# Editing a minibinder against a bacterial acylphosphatase

The target was a bacterial acylphosphatase: MKRAHIWVSGKVQGVFYRATAKEIAKRLRLKGWVRNLPDGRVEIVAEGDEDALRAFVDWCWEGPPLARVEDVKVVWEEATGEFDDFYVRY

The starting design was a 66-residue minibinder: GEEEEEDDPNYIWIFYILKGIPIPLPIPLKLKEFAEEAVAKLKKKGLKVLVTKKGKKAAEKWYAKQ

Predicted starting complex, target first:
Amino acid sequence: MKRAHIWVSGKVQGVFYRATAKEIAKRLRLKGWVRNLPDGRVEIVAEGDEDALRAFVDWCWEGPPLARVEDVKVVWEEATGEFDDFYVRY
Amino acid sequence: GEEEEEDDPNYIWIFYILKGIPIPLPIPLKLKEFAEEAVAKLKKKGLKVLVTKKGKKAAEKWYAKQ
Repeated sequence: MKRAHIWVSGKVQGVFYRATAKEIAKRLRLKGWVRNLPDGRVEIVAEGDEDALRAFVDWCWEGPPLARVEDVKVVWEEATGEFDDFYVRY
Repeated sequence: GEEEEEDDPNYIWIFYILKGIPIPLPIPLKLKEFAEEAVAKLKKKGLKVLVTKKGKKAAEKWYAKQ
């Protein structure tokens, strides 16, 4: 089990990025959260299978159809096992 | 904690497959114009799209046929 801490830059708020990320994370059996940052980025913490996390990061570069992703920063961390669901956070 | 399947029970669901990944995109029904724009962009990329209000289970047969 691994952990990815992710920041997504671009036109990524107001385009259903968080809602789509939540649904994809659930399909990939990832746990954690997604939120909008005040600076316009989307921030994600996700824990789960390493292959699932890599697929999730690949999706983060694409985003939902109305998004325009300009950058994805990923920091790989040790999983904590602290999450029991994937949800939108504030 | 408890899992919530939806924040709004009246969604337009847009289902498609991108690079082998099944993608469920929920858009609240009250914002149907964003759903129309999203579908148009996906079709412009040559992607097949299922649009429905019947929720996530409706997609499983559709994904299997793709």

The site spanned two target helices and their neighboring loops. The target's helices offered nonpolar Ile24 and Trp59 along with charged Glu23, Arg27 and Glu62, while its loops presented Phe16, Pro65 and Leu66. The binder laid its proline-rich second strand across this surface, supported by its first strand and both of its helices.

All structures here were predicted, and every verdict on binding was computed from their interfaces rather than measured. Each mutant was made from, and compared with, the best design so far, called the baseline.

## Isoleucine in place of Pro28

With isoleucine in place of the binder's Pro28, the mutant came out far behind in the prediction. The proline, on the second strand, had rested against the target's Phe16, which isoleucine only grazed. Proline rings often sit well on aromatic faces, so shape may have mattered more than hydrophobicity. Pro28 stayed.

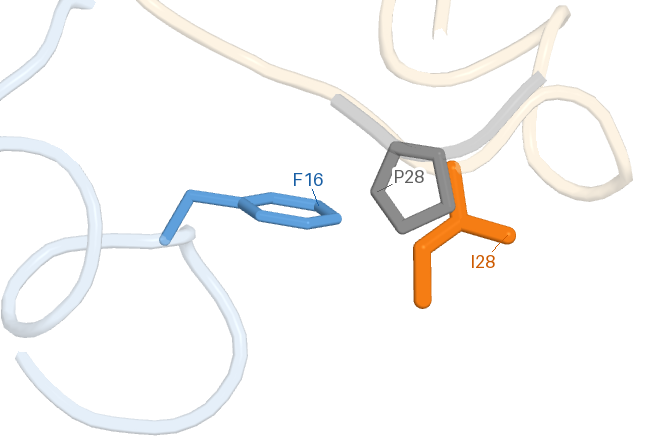
Isoleucine (orange) in place of the binder's Pro28 (gray), with the target's Phe16 in blue. Throughout, dashed lines are the polar contacts of just the one model drawn; only those that persist from model to model count as bonds in the text.

## Aspartate in place of Glu2

Aspartate in place of the binder's Glu2 was predicted to improve binding. The edit shortened an acidic side chain in the N-terminal loop. Neither residue held a lasting contact with the target, so the contacts left the gain unexplained. Asp2 entered the baseline.

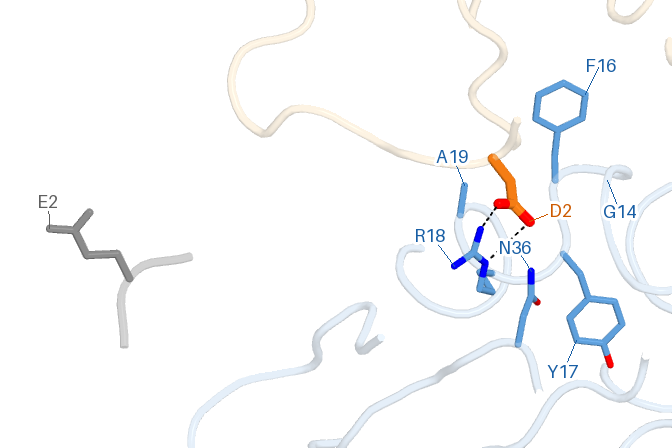
Aspartate in place of the binder's Glu2, with the old binder laid onto the new pose and target residues including Phe16, Tyr17 and Arg18.

## Histidine in place of Pro24, leucine in place of Ala38

A binder with histidine in place of Pro24 and leucine in place of Ala38 was expected to be far weaker. On the second strand, Pro24 had lain against the target's Glu23 and Arg27; on the first helix, Ala38 had met the target's Pro65 and Leu66. The mutant could not be placed reliably on the target. Lost rigidity or crowding by leucine could have been responsible, and both edits were dropped.

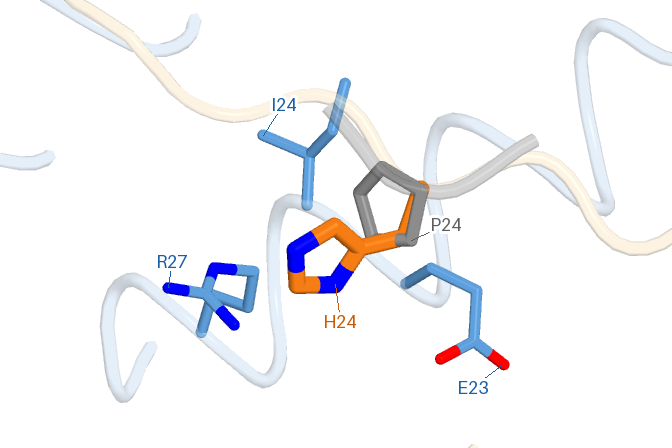
Histidine in place of the binder's Pro24, laid onto the earlier pose beside the target's Glu23, Ile24 and Arg27.

## Leucine in place of Lys41

Leucine in place of the binder's Lys41 was predicted to impair binding severely. From the first helix, lysine had leaned on the target's Pro65 and Leu66, nonpolar partners suited to its long carbon chain. Leucine touched the same residues, so the contacts did not account for the loss. The baseline kept lysine.

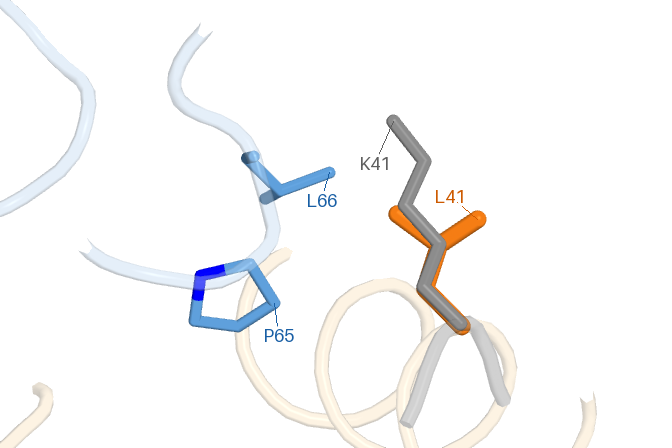
Leucine in place of the binder's Lys41, with the target's Pro65 and Leu66.

## Lysine in place of Asp2

Lysine in place of the binder's Asp2 left predicted binding about the same. Neither side chain engaged the target steadily, and tolerance of a full charge reversal suggested that this loop position did not need an acid. Asp2 remained.

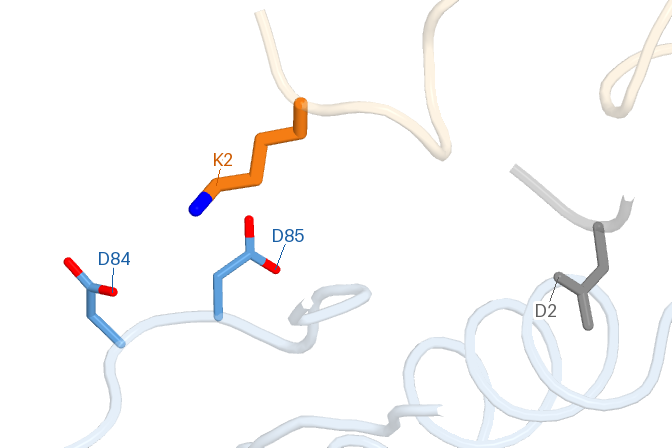
Lysine in place of the binder's Asp2, with the old binder laid onto the new pose and the target's Asp84 and Asp85.

## Histidine in place of Asp2

The mutant with histidine in place of Asp2 came out level in the prediction. Like aspartate, the imidazole ring found no consistent partner on the target, and the edit was not kept.

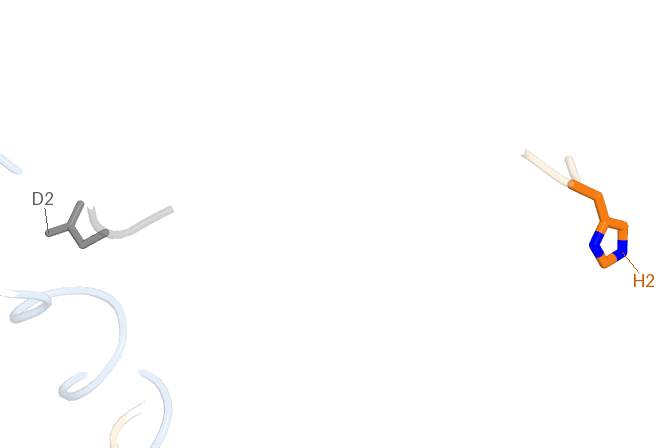
Histidine in place of the binder's Asp2, with the old binder laid onto the new pose and no target residue near enough to draw.

## Asparagine in place of Pro24

Asparagine in place of the binder's Pro24 was expected to hurt. It hydrogen-bonded to the target's Glu23 and lay against it, but gave up proline's contact with the target's Arg27. The binder's Pro26 also lost touch with that glutamate.

Elsewhere, the backbone of the binder's Pro22 gained a hydrogen bond to the target's Arg27, and the binder's Phe34 reached the target's Val15. These additions apparently could not replace the fit or stiffness of proline, which stayed.

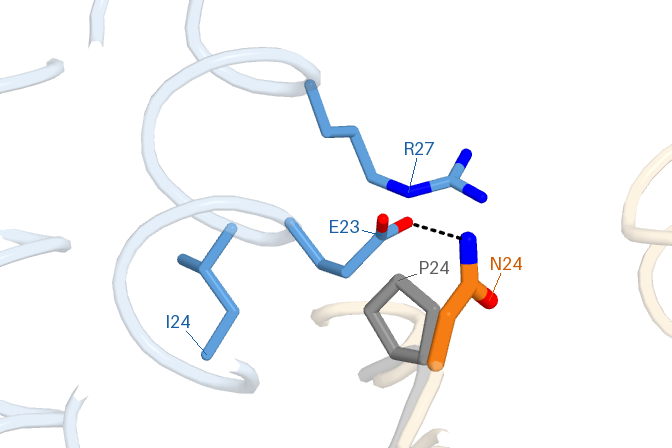
Asparagine in place of the binder's Pro24, with the target's Glu23, Ile24 and Arg27.

## Leucine in place of Ile21, isoleucine in place of Glu37

With leucine in place of Ile21 and isoleucine in place of Glu37, the binder came out ahead in the prediction. On the second strand, Ile21 had only brushed the target's Ala55, whereas leucine, which branches farther from the backbone, settled against the target's Leu28 and Trp59. On the first helix, Ile37 met the target's Leu66 as glutamate had, though the binder's Ala38 lost that contact.

Both edits plausibly improved the nonpolar fit, but their contributions could not be separated. Both joined the baseline.

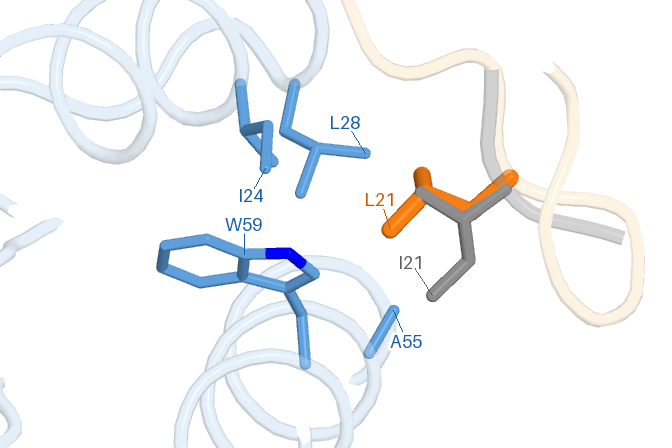
Leucine in place of the binder's Ile21, with the target's Ile24, Leu28, Ala55 and Trp59.

## Aspartate in place of Leu31, isoleucine in place of Lys41

Aspartate in place of the binder's Leu31, together with isoleucine in place of its Lys41, made little predicted difference. The loop aspartate still lay against the target's Phe16, while isoleucine kept the target's Pro65 and lost Leu66. Lysine was therefore replaceable in this setting, despite the earlier leucine result, although the neighboring binder position 37 had changed in between. Neither edit was retained.

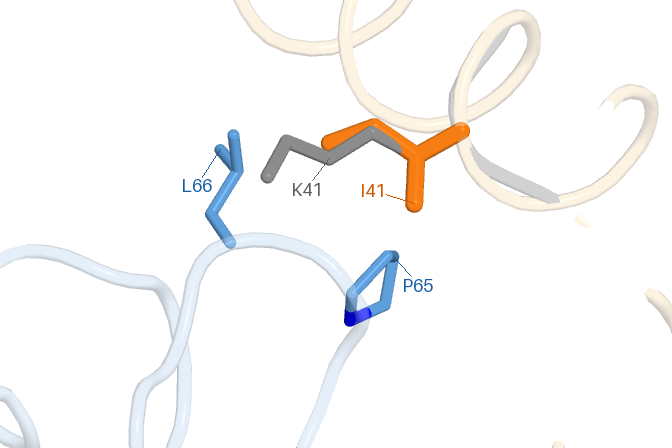
Isoleucine in place of the binder's Lys41, with the target's Pro65 and Leu66.

## Isoleucine in place of Leu18, threonine in place of Ile23

A binder carrying isoleucine in place of Leu18 and threonine in place of Ile23 was expected to be about as strong as the baseline. On the first strand, Ile18 preserved the contact with the target's Glu62. On the second, the smaller, more polar threonine held the target's Ile24 but let go of Trp59.

Meanwhile, the binder's Lys19 came against the target's Asp58, forming a salt bridge and a hydrogen bond to its backbone, which may have offset the loss. The baseline stood.

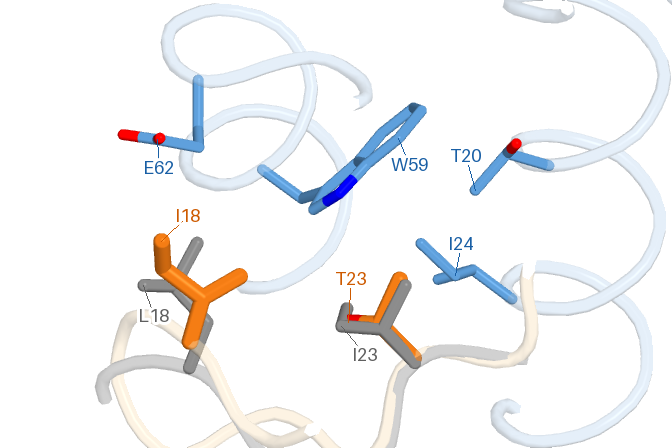
Threonine in place of the binder's Ile23 and isoleucine in place of its Leu18, with the target's Thr20, Ile24, Trp59 and Glu62.

## Alanine in place of Leu31, glutamate in place of Ile37

Alanine in place of the binder's Leu31 and glutamate in place of its Ile37 were together predicted to impair binding. Alanine scarcely reached the target's Phe16, and glutamate, still touching the target's Leu66, returned a charge to that nonpolar spot. Either could have been costly.

The salt bridge to the target's Glu62 also passed from the binder's Lys45 to its Lys19, while the binder's Lys41 left the target's Leu66 and hydrogen-bonded to the backbone of the adjacent Pro65. Both edits were discarded.

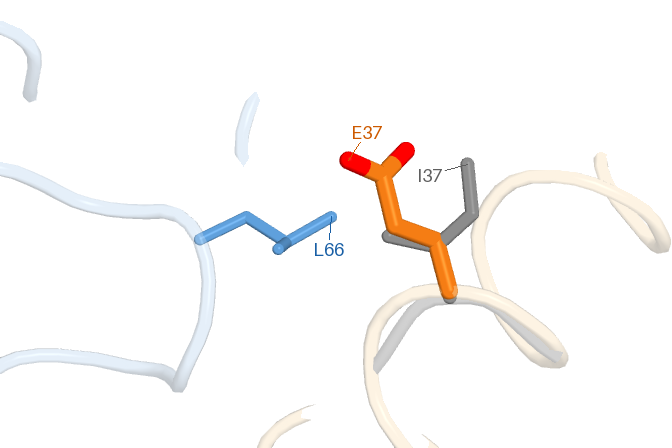
Glutamate in place of the binder's Ile37, with the target's Leu66.

## Valine in place of Tyr16

Valine in place of the binder's Tyr16 put the mutant far behind in the prediction. The first-strand tyrosine had only skimmed the target's Pro64 and Pro65, yet with valine no dependable binding arrangement emerged. Such light contact explained little; perhaps the large ring supported the binder's own fold. Tyr16 stayed.

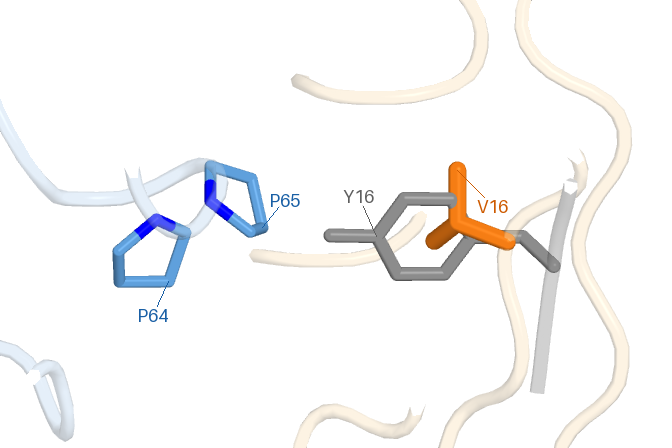
Valine in place of the binder's Tyr16, laid onto the earlier pose beside the target's Pro64 and Pro65.

## Isoleucine in place of Leu18, aspartate in place of Glu60

The prediction hardly moved for a binder with isoleucine in place of Leu18 and aspartate in place of Glu60. Ile18 again met the target's Glu62. On the second helix, aspartate maintained the salt bridge to the target's Arg27, suggesting that a shorter acid sufficed. Neither edit was carried forward.

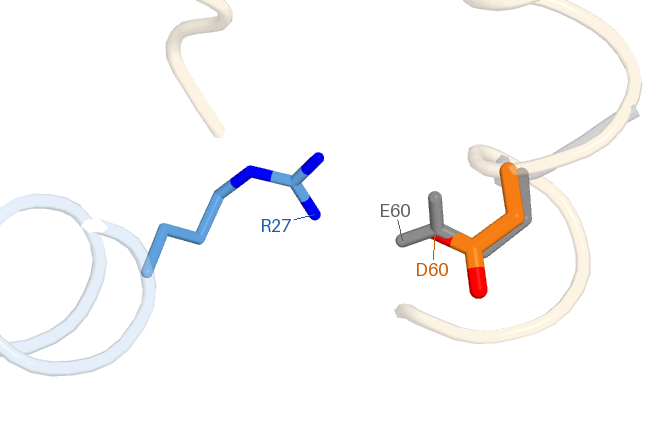
Aspartate in place of the binder's Glu60, with the target's Arg27.

## Glutamine in place of Phe34

Glutamine in place of the binder's Phe34 was expected neither to help nor to hurt. From the first helix, phenylalanine had spanned the target's Phe16 and Leu66. Glutamine kept only the former, but the binder's Ala38 regained the latter, possibly compensating. Phe34 remained.

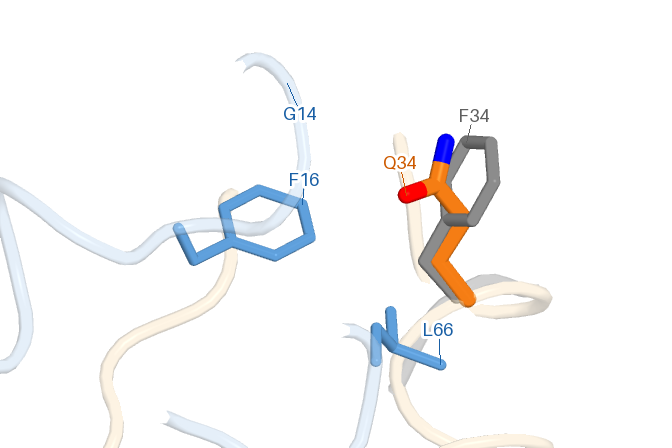
Glutamine in place of the binder's Phe34, with the target's Gly14, Phe16 and Leu66.

## Isoleucine in place of Leu18

On its own, isoleucine in place of the binder's Leu18 came out even in the prediction. Both isomers rested against the target's Glu62, so branching seemed unimportant there. The baseline kept leucine.

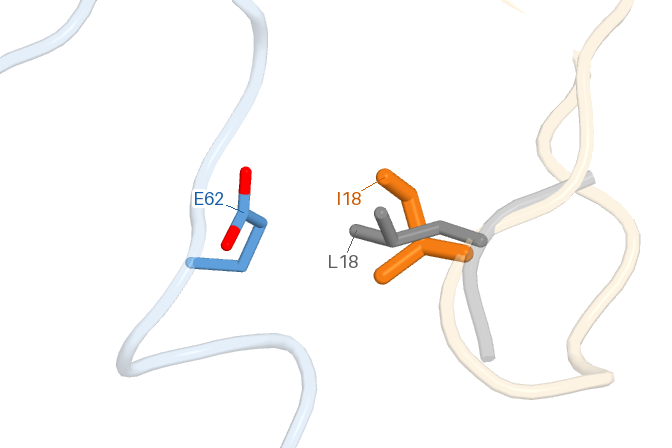
Isoleucine in place of the binder's Leu18, with the target's Glu62.

## Glutamine in place of Pro24

The mutant with glutamine in place of Pro24 was expected to be a weaker binder. Where proline had sat against the target's Glu23 and Arg27, glutamine made only glancing contact with them and with nearby Thr20. As with asparagine, a flexible amide seemed a poor substitute for the compact ring, and the edit was dropped.

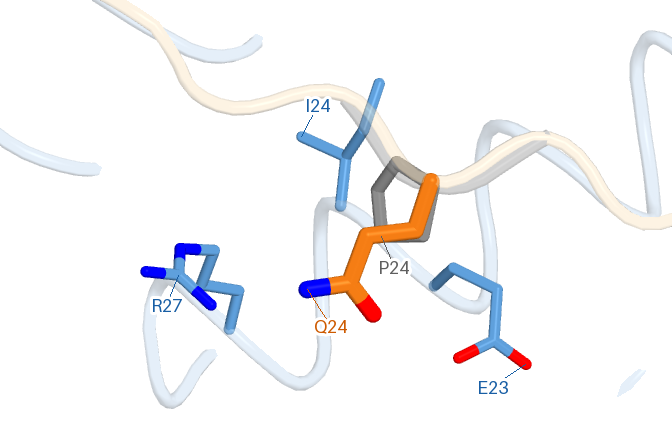
Glutamine in place of the binder's Pro24, with the target's Glu23, Ile24 and Arg27.

## Aspartate in place of Leu31

Aspartate in place of the binder's Leu31, this time alone, left predicted binding essentially unchanged. It preserved the contact with the target's Phe16 that alanine had nearly lost, hinting that reach mattered more than hydrophobicity. Leu31 stayed.

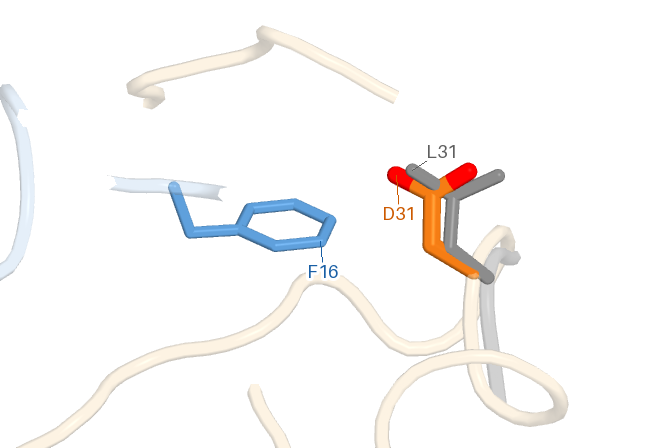
Aspartate in place of the binder's Leu31, with the target's Phe16.

## The edits carried forward

The best design had aspartate in place of Glu2, leucine in place of Ile21 and isoleucine in place of Glu37. It came out far ahead of the start in the prediction, with a confidently modelled interface.

Its sequence was: GDEEEEDDPNYIWIFYILKGLPIPLPIPLKLKEFAEIAVAKLKKKGLKVLVTKKGKKAAEKWYAKQ

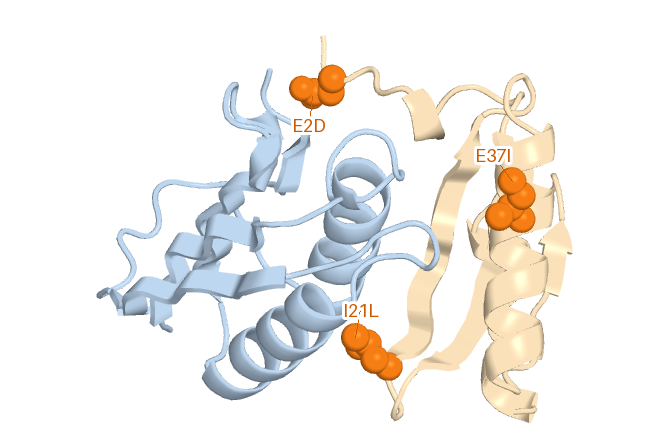
The whole final complex, with the target in pale blue, the binder in pale orange and the side chains that differ from the start as orange spheres.

## What this target wanted from a binder

The predictions favored a proline-rich, nonpolar second strand, with the binder's Pro24 against the target's Glu23 and Arg27, and the binder's Pro28 against the target's Phe16. As a pair, they also favored leucine at binder position 21, reaching the target's Leu28 and Trp59, and isoleucine at binder position 37, beside the target's Leu66. The binder's Tyr16 was worth keeping despite its light contact. Salt bridges joined the binder's Lys45, Lys56 and Glu60 to the target's Glu62, Glu23 and Arg27, respectively, though their individual worth was not established.

The binder tolerated isoleucine at 18, aspartate at 31 or 60, glutamine at 34 and, alongside other edits, threonine at 23 or isoleucine at 41. At position 2, aspartate beat glutamate for no visible reason, and lysine and histidine matched aspartate.

The predictions argued against amides at binder position 24, isoleucine at 28, valine at 16 and leucine at 41. They also disfavored histidine at 24 combined with leucine at 38, and alanine at 31 combined with glutamate at 37. Overall, they appeared to reward side chains whose shape fitted the surface more than added hydrogen bonds or hydrophobicity alone.